Side-chain swaps in a minibinder against a Nitrospirota protein

The target was a DNA polymerase beta domain-containing protein from Nitrospirota.

Target sequence: MLKRKPSSLLEVIGVLREHKDTLVNKFGVTDIAVFGSYVRNEQKKRSDIDILVELKQEYETFNNYMELVFFLEKKMRGKVDVVMKEGIRKELRSIILQEAVPV

Starting minibinder: SEKIIEKFILQFLEQLFGEEEGEKLFSEELSEKLLKLVKKKIKKIKDKKKRRFAEHGLKMVEKYIEELEEEEEEEEQ

The predicted pose of the binder on its target:
Amino acid sequence: MLKRKPSSLLEVIGVLREHKDTLVNKFGVTDIAVFGSYVRNEQKKRSDIDILVELKQEYETFNNYMELVFFLEKKMRGKVDVVMKEGIRKELRSIILQEAVPV
Amino acid sequence: SEKIIEKFILQFLEQLFGEEEGEKLFSEELSEKLLKLVKKKIKKIKDKKKRRFAEHGLKMVEKYIEELEEEEEEEEQ
Repeated sequence: MLKRKPSSLLEVIGVLREHKDTLVNKFGVTDIAVFGSYVRNEQKKRSDIDILVELKQEYETFNNYMELVFFLEKKMRGKVDVVMKEGIRKELRSIILQEAVPV
Repeated sequence: SEKIIEKFILQFLEQLFGEEEGEKLFSEELSEKLLKLVKKKIKKIKDKKKRRFAEHGLKMVEKYIEELEEEEEEEEQ
């Protein structure tokens, strides 16, 4: 059980793997990856944890998205930036998808 | 590409202002004026969890509007 905010990519991945069944079954996650500063090893103590997700179509609602964000922030003990793969800006898509580390 | 974000923003505005007014605001008022209206509405929410949801919704709207303004500036050059 994690007692503090992850300080490394491996710790972030560990939390996601521990809760994979809940992510799939409760929130409809079909794909999940880490990107951003944790992947580039540039994270600071106050850095957000950047998570890229795909959800089943029937789970693509504002309320389910917010419940997912709150769930992840609770488990990570910190701020999480949850980005929908479908919602990536065109200019950032190749950059984010190239660096993303799947879980 | 951006349709999922617009869908979430519409749903958020409908929850905050009601279905009819939320839809109207989404179609007519994606601007700084809308941000002021949302902030004013959020101040009246007493439930901590609902307020936290609304604050995240506000940030989503803020980011979307900023991105629209950046695109307009690039097209004008």

All structures and effects on binding described here were predicted by computation, and none was measured in a laboratory.

The first trial, Ser1Tyr/Ile4Asn, altered the binder's N-terminus. Ser1 had grazed target Glu86 and Gly87, while Ile4, in helix 1, had rested against target Glu60, Met84 and Glu86. The design ranked far worse than the start, which remained the running best. Tyr1 only brushed Glu86, and Asn4 lost Glu60 and Met84. A polar amide probably covered the methionine poorly, although the tyrosine may have shared the blame.

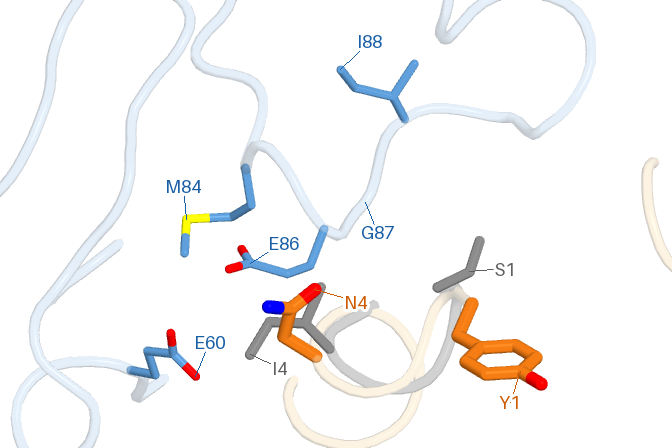
Ile4Asn and Ser1Tyr near target Glu60, Met84, Glu86 and Gly87, with old side chains in gray, new ones in orange and target residues in blue. In every panel, a dashed line is a polar contact in that particular model; the description keeps to bonds found in a majority of the models.

Lys49Tyr/Glu70Trp replaced two charged residues in binder helix 4, which had formed salt bridges with target Glu67 and Arg89, respectively. The predicted effect was negative, and the pair was dropped. Tyr49 hydrogen-bonded to target Glu67 and touched Phe70, Trp70 lay against Arg89, and binder Met60 lost target Tyr65. The rings may have fitted less well than the flexible charged chains, but their effects could not be separated.

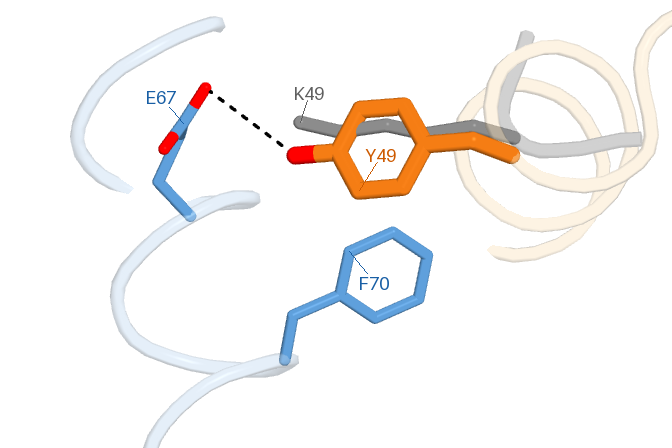
Lys49Tyr beside target Glu67 and Phe70.

In trial 3, Phe8Thr/His56Asn, both side chains became smaller. Phe8, in helix 1, had nestled among target Glu60, Thr61, Phe62 and Tyr65, and His56, in helix 4, had met target Met66 and Phe70. This variant ranked far worse and could not be placed reliably on the target. With no contacts to inspect, the loss of the ring at position 8 was a plausible but unproven cause.

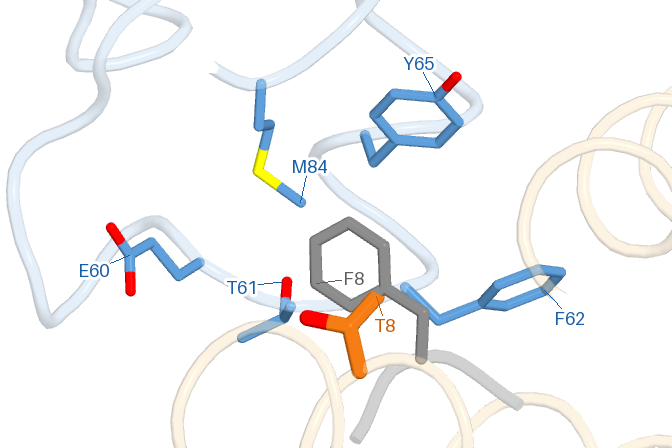
Phe8Thr among target Glu60, Thr61, Phe62, Tyr65 and Met84.

Next came Glu2Ile/Arg52Glu. Binder Glu2 had skimmed target Glu86, while Arg52, in helix 4, had lain against target Phe70 and paired with Glu73. The result ranked worse than the running best. Ile2 made no lasting contact, Glu52 hardly reached Phe70, and binder Lys49 lost its salt bridge, though binder Lys63 gained one with target Asp81. A shorter, acidic side chain probably suited neither the ring of Phe70 nor the charge of Glu73.

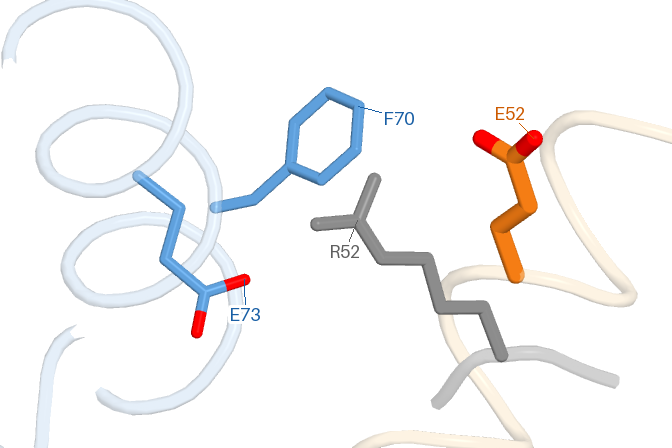
Arg52Glu near target Phe70 and Glu73.

Arg52Phe/His56Met put hydrophobic residues at the two binder positions that had faced target Phe70, with Arg52 also bridging to Glu73 and His56 touching Met66. The ranking was essentially unchanged, and the start was retained. Phe52 contacted Phe70 and Glu73 without a salt bridge, and Met56 kept only Met66. Covering Phe70 may therefore have mattered as much as pairing with Glu73.

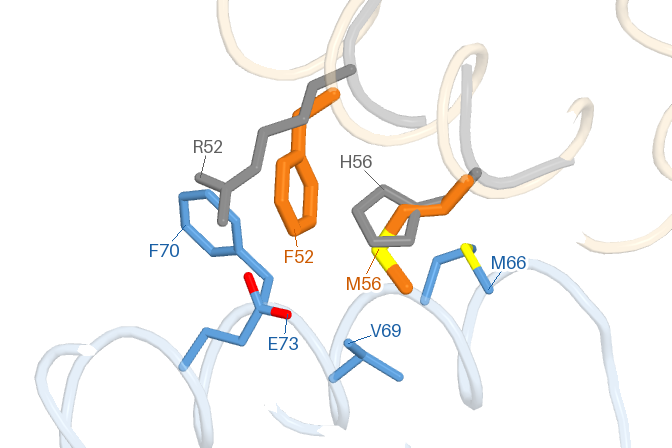
Arg52Phe and His56Met beside target Met66, Val69, Phe70 and Glu73.

Trial 6, Phe8Tyr/Arg52Glu, added a hydroxyl to the binder ring beside target Phe62 and Tyr65 and reversed the charge facing target Glu73. Its predicted effect was strongly negative, and no dependable binding arrangement emerged. Arg52Glu had accompanied a milder loss in trial 4, so the tyrosine probably added damage, perhaps because its hydroxyl found no room or polar partner.

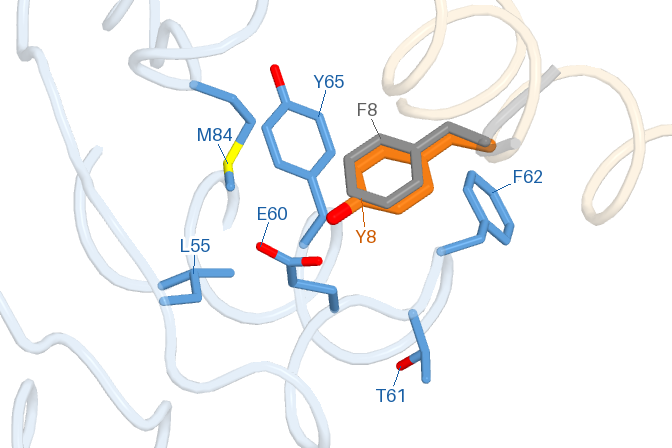
Phe8Tyr among target Leu55, Glu60, Thr61, Phe62, Tyr65 and Met84.

Phe12Met/Phe53Met exchanged two binder rings for flexible hydrophobic chains. Phe12, in helix 1, had touched target Phe62, and Phe53, in helix 4, had covered target Met66, Glu67 and Phe70. The design ranked better and became the running best. Met12 kept Phe62, while Met53 met Asn63, Met66 and Phe70. Binder Gln11 also reached target Thr61, and binder Lys49 reached Phe70. Methionine may have conformed more easily to this surface, though neither swap could be credited alone.

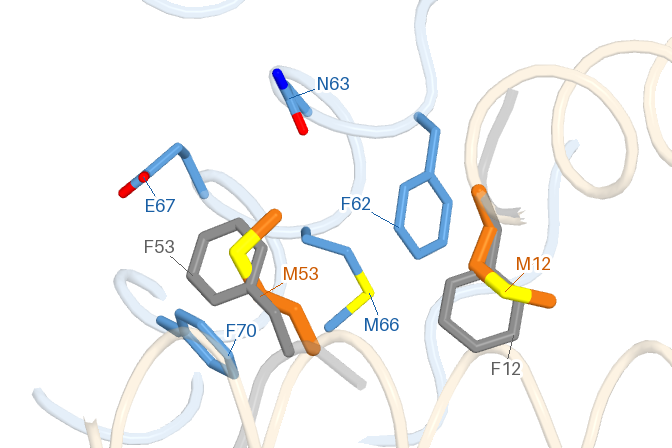
Phe53Met and Phe12Met against target Phe62, Asn63, Met66, Glu67 and Phe70.

Gln15Met/Leu58Tyr was built on that design. Gln15, in binder helix 1, had hydrogen-bonded to target Asn63, whereas Leu58, in helix 4, had no regular partner on the target. The predicted effect was positive, and both swaps joined the running best. Met15 gave up the hydrogen bond and settled against target Phe62, while Tyr58 stayed out of contact. Binder Phe8 gained target Met84, and Met53 traded Asn63 for Phe62 and Glu67. Fuller burial of Phe62 was a likely reason, although Tyr58 could have helped through the binder's fold.

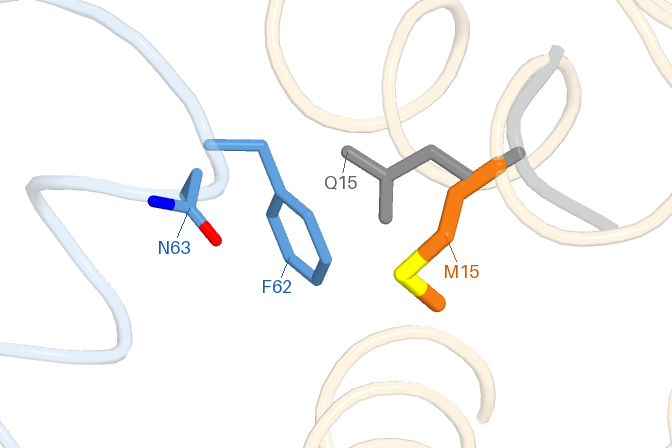
Gln15Met beside target Phe62 and Asn63.

The ninth trial, Glu62Lys/Glu75Lys, reversed two charges in binder helix 4, neither of which had engaged the target. The ranking hardly moved, and the swaps were not kept. Both lysines also stayed clear of the target, which presumably explained the indifference.

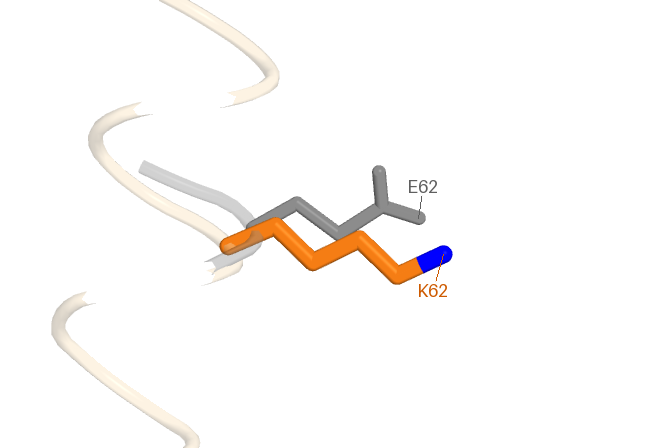
Glu62Lys, with no target residue close enough to be drawn.

Phe8Trp/Glu67Asp enlarged the binder ring surrounded by target Glu60, Thr61, Phe62, Tyr65 and Met84, and shortened the helix 4 acid that had come to pair with target Arg89. The variant ranked far worse. Trp8 kept all of those neighbors and added a hydrogen bond to the Glu60 backbone, but Asp67 scarcely reached Arg89, and binder Ile5 lost target Gly87. These small losses did not readily explain so large a drop. The bulkier ring may have strained the fit of helix 1.

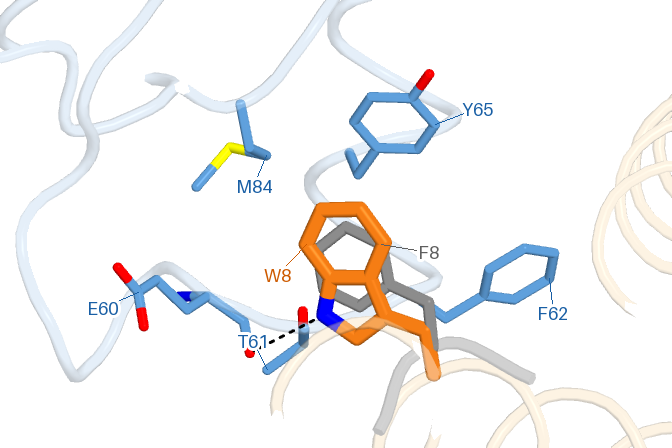
Phe8Trp among target Glu60, Thr61, Phe62, Tyr65 and Met84.

In Lys49Arg/Met60Ile, the binder lysine had bridged to target Glu67 and touched Phe70, and the methionine, also in helix 4, had rested on target Phe62 and Tyr65. The predicted effect was neutral, so the running best stood. Arg49 reproduced the lysine's contacts, while Ile60 only grazed the two rings. Close contact from position 60 therefore seemed dispensable, unless the arginine compensated for it.

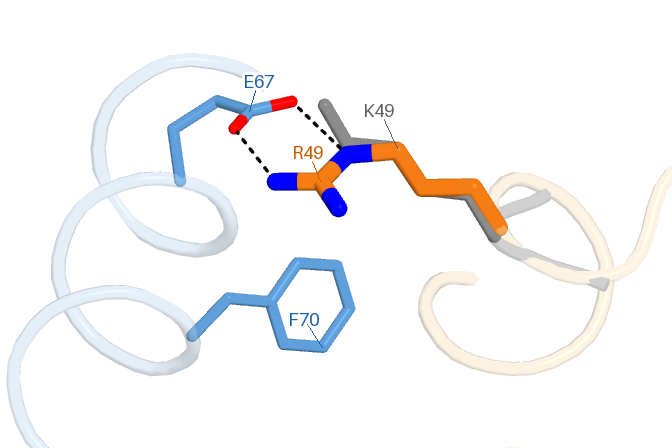
Lys49Arg beside target Glu67 and Phe70.

Ser31Gly/Lys49Arg combined the same swap opposite target Glu67 and Phe70 with one at a binder loop serine that had been out of contact. It ranked level with the running best and was set aside. Gly31 remained off the interface, and Arg49 again held both partners, suggesting that either long, basic side chain would serve.

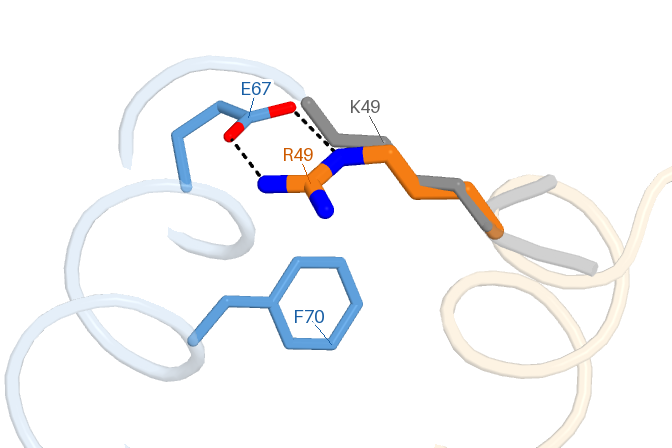
Lys49Arg facing target Glu67 and Phe70.

Trial 13, Lys49Arg/Lys63Ser, again changed the partner of target Glu67 and also shortened a binder helix 4 lysine with no persistent target contact. Little changed in the ranking, and neither swap was adopted. Arg49 behaved as before, and Ser63 touched nothing on the target. Binder Glu70 came near the similarly charged target Glu91, apparently at little cost.

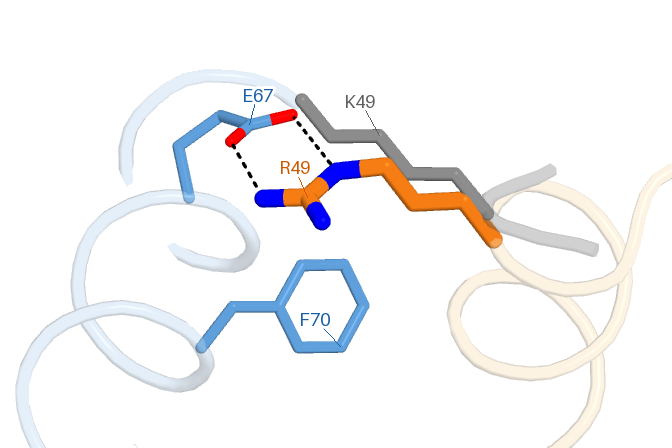
Lys49Arg with target Glu67 and Phe70.

Gln11Leu/His56Arg altered two polar contacts of the running best. Gln11, in binder helix 1, had touched target Thr61 and hydrogen-bonded to the Phe62 backbone, while His56 had touched target Met66 and hydrogen-bonded to Tyr65. The predicted effect was strongly negative. Leu11 lay against Glu60, Thr61 and Phe62 but could not form the hydrogen bond, and Arg56 met Met66 and Phe70 and paired with Glu73. The binder shifted, so that its Ile4 lost target Glu60 and Met84 and its Lys7 lost a hydrogen bond to the Glu60 backbone. The new salt bridge apparently could not repay this unseating of helix 1.

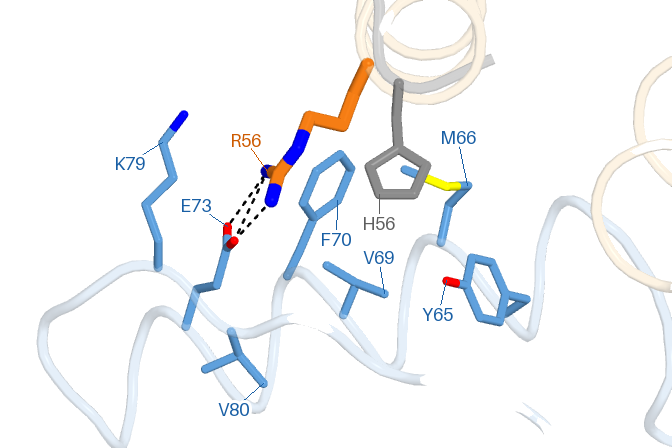
His56Arg near target Tyr65, Met66, Phe70 and Glu73.

Gln11Met/Glu67Gln replaced the binder amide bonded to the target Phe62 backbone and neutralized the binder acid paired with target Arg89. This design ranked worse. Met11 still touched Thr61 and Phe62, and Gln67 still touched Arg89, but the hydrogen bond and salt bridge were gone. Both hydrophobic replacements of Gln11 had accompanied losses, which suggested that the target backbone needed a polar partner there.

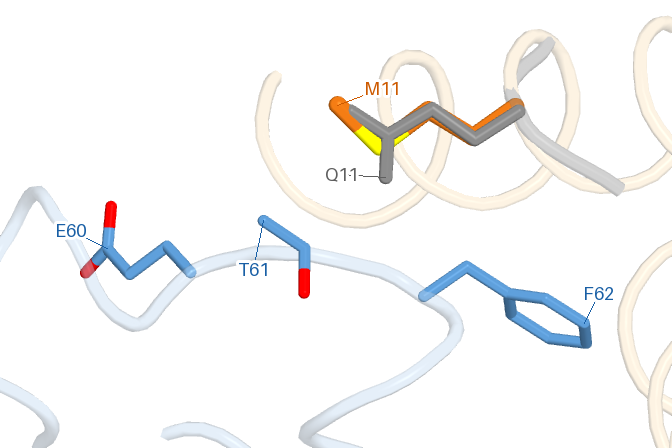
Gln11Met beside target Glu60, Thr61 and Phe62.

Trial 16 was Glu67Asp/Glu74Val. Binder Glu67 had paired with target Arg89, and Glu74, further along helix 4, had sat near the negative charge of target Glu91. The predicted effect was negligible, leaving the running best in place. Asp67 kept the salt bridge, and Val74 made no contact, so the removed repulsion was probably weak. This tolerance of aspartate also pointed to Trp8 as the main problem in trial 10.

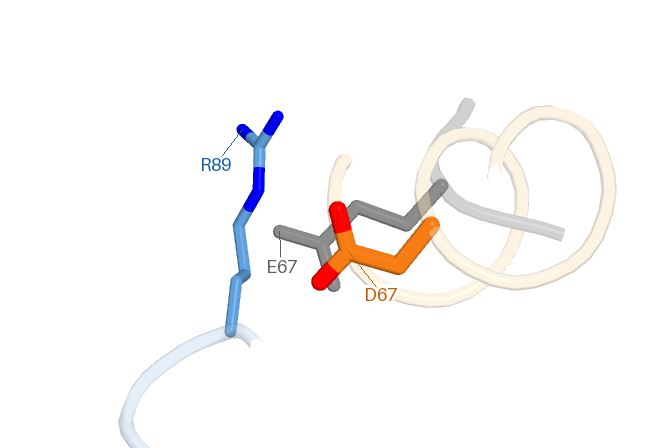
Glu67Asp beside target Arg89.

Glu67Asp/Glu70Lys changed both binder acids that had formed salt bridges with target Arg89. The design ranked about the same and was not carried forward. Asp67 held its bridge, while Lys70 placed a positive charge near the arginine. The bridge from position 70 thus appeared to contribute little, perhaps because it was exposed to solvent.

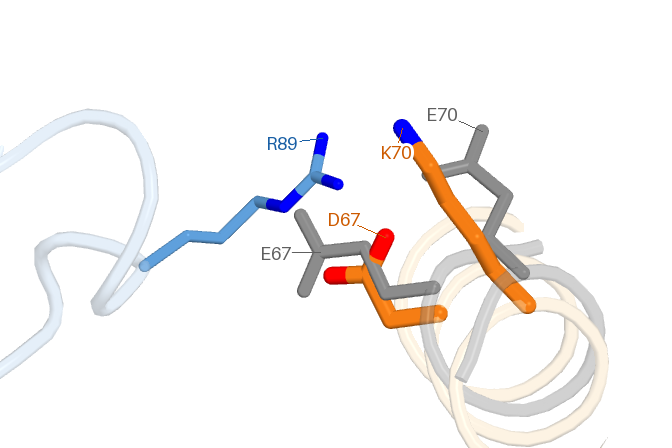
Glu67Asp and Glu70Lys near target Arg89.

In Lys7Arg/Glu67Tyr, the helix 1 lysine had hydrogen-bonded to the backbone of target Glu60, and the binder glutamate had paired with target Arg89. No clear change in ranking followed, and the running best was retained. Arg7 formed a salt bridge with Glu60, Tyr67 leaned on Arg89, and binder Phe8 lost target Met84. Gains and losses may have cancelled, or the charge at position 67 may have mattered little, which would implicate Met11 in trial 15.

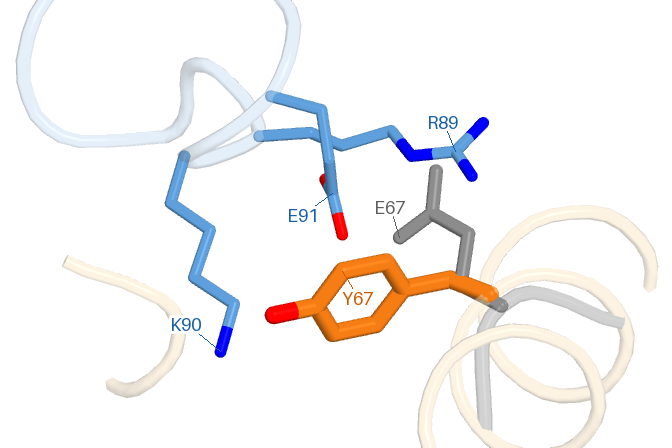
Glu67Tyr near target Arg89, Lys90 and Glu91.

Met53Phe/Glu70Thr restored the original ring where the binder methionine had contacted target Phe62, Met66, Glu67 and Phe70, and removed a binder acid paired with target Arg89. The predicted effect was negative, and the swaps were discarded. Phe53 kept all of those neighbors and added Asn63, while Thr70 lost contact. Since position 70 had tolerated lysine, the rigid ring was a reasonable suspect, although threonine, which favors helices less, may also have contributed.

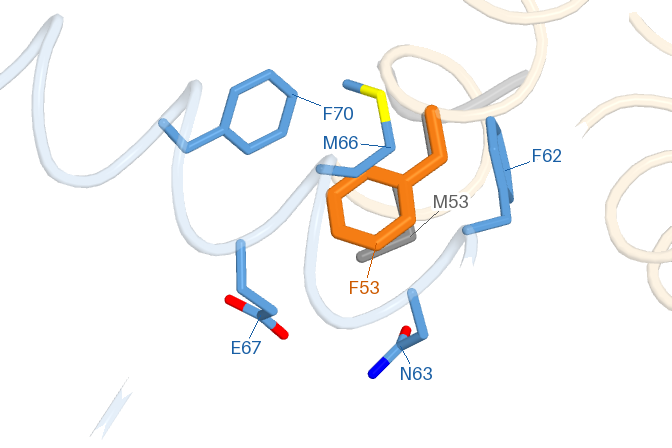
Met53Phe against target Phe62, Asn63, Met66, Glu67 and Phe70.

The best design overall came from trial 8 and carried Phe12Met/Gln15Met/Phe53Met/Leu58Tyr. It ranked far better than the start, and its interface was predicted with confidence.

Final sequence: SEKIIEKFILQMLEMLFGEEEGEKLFSEELSEKLLKLVKKKIKKIKDKKKRRMAEHGYKMVEKYIEELEEEEEEEEQ

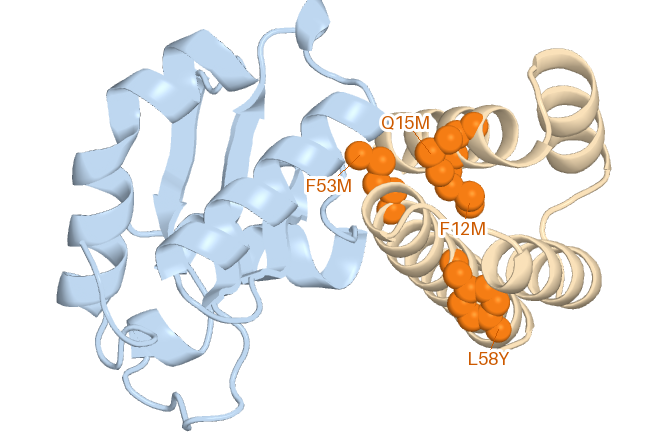
The whole final complex, with the target in pale blue, the binder in pale orange and the side chains that differ from the start as orange spheres.

The predictions favored a binder that covered the target's Phe62, Tyr65, Met66, Phe70 and Met84 with closely fitting hydrophobic side chains. In helix 1, this meant isoleucine at position 4, phenylalanine at 8, methionines at 12 and 15 around Phe62, and glutamine at 11 to bond with the target backbone. In helix 4, they favored methionine at 53, lysine or arginine at 49 opposite target Glu67, and a side chain at 52 able to cover Phe70, with histidine or methionine at 56. The binder acids facing target Arg89 were more negotiable, and the charge swaps away from the interface made little difference. Because every swap was tested in a pair, the warnings remain inferences. The predictions disfavored threonine, tyrosine or tryptophan at binder position 8, asparagine at 4, a hydrophobic residue at 11 and an acid at 52, and less clearly asparagine or arginine at 56.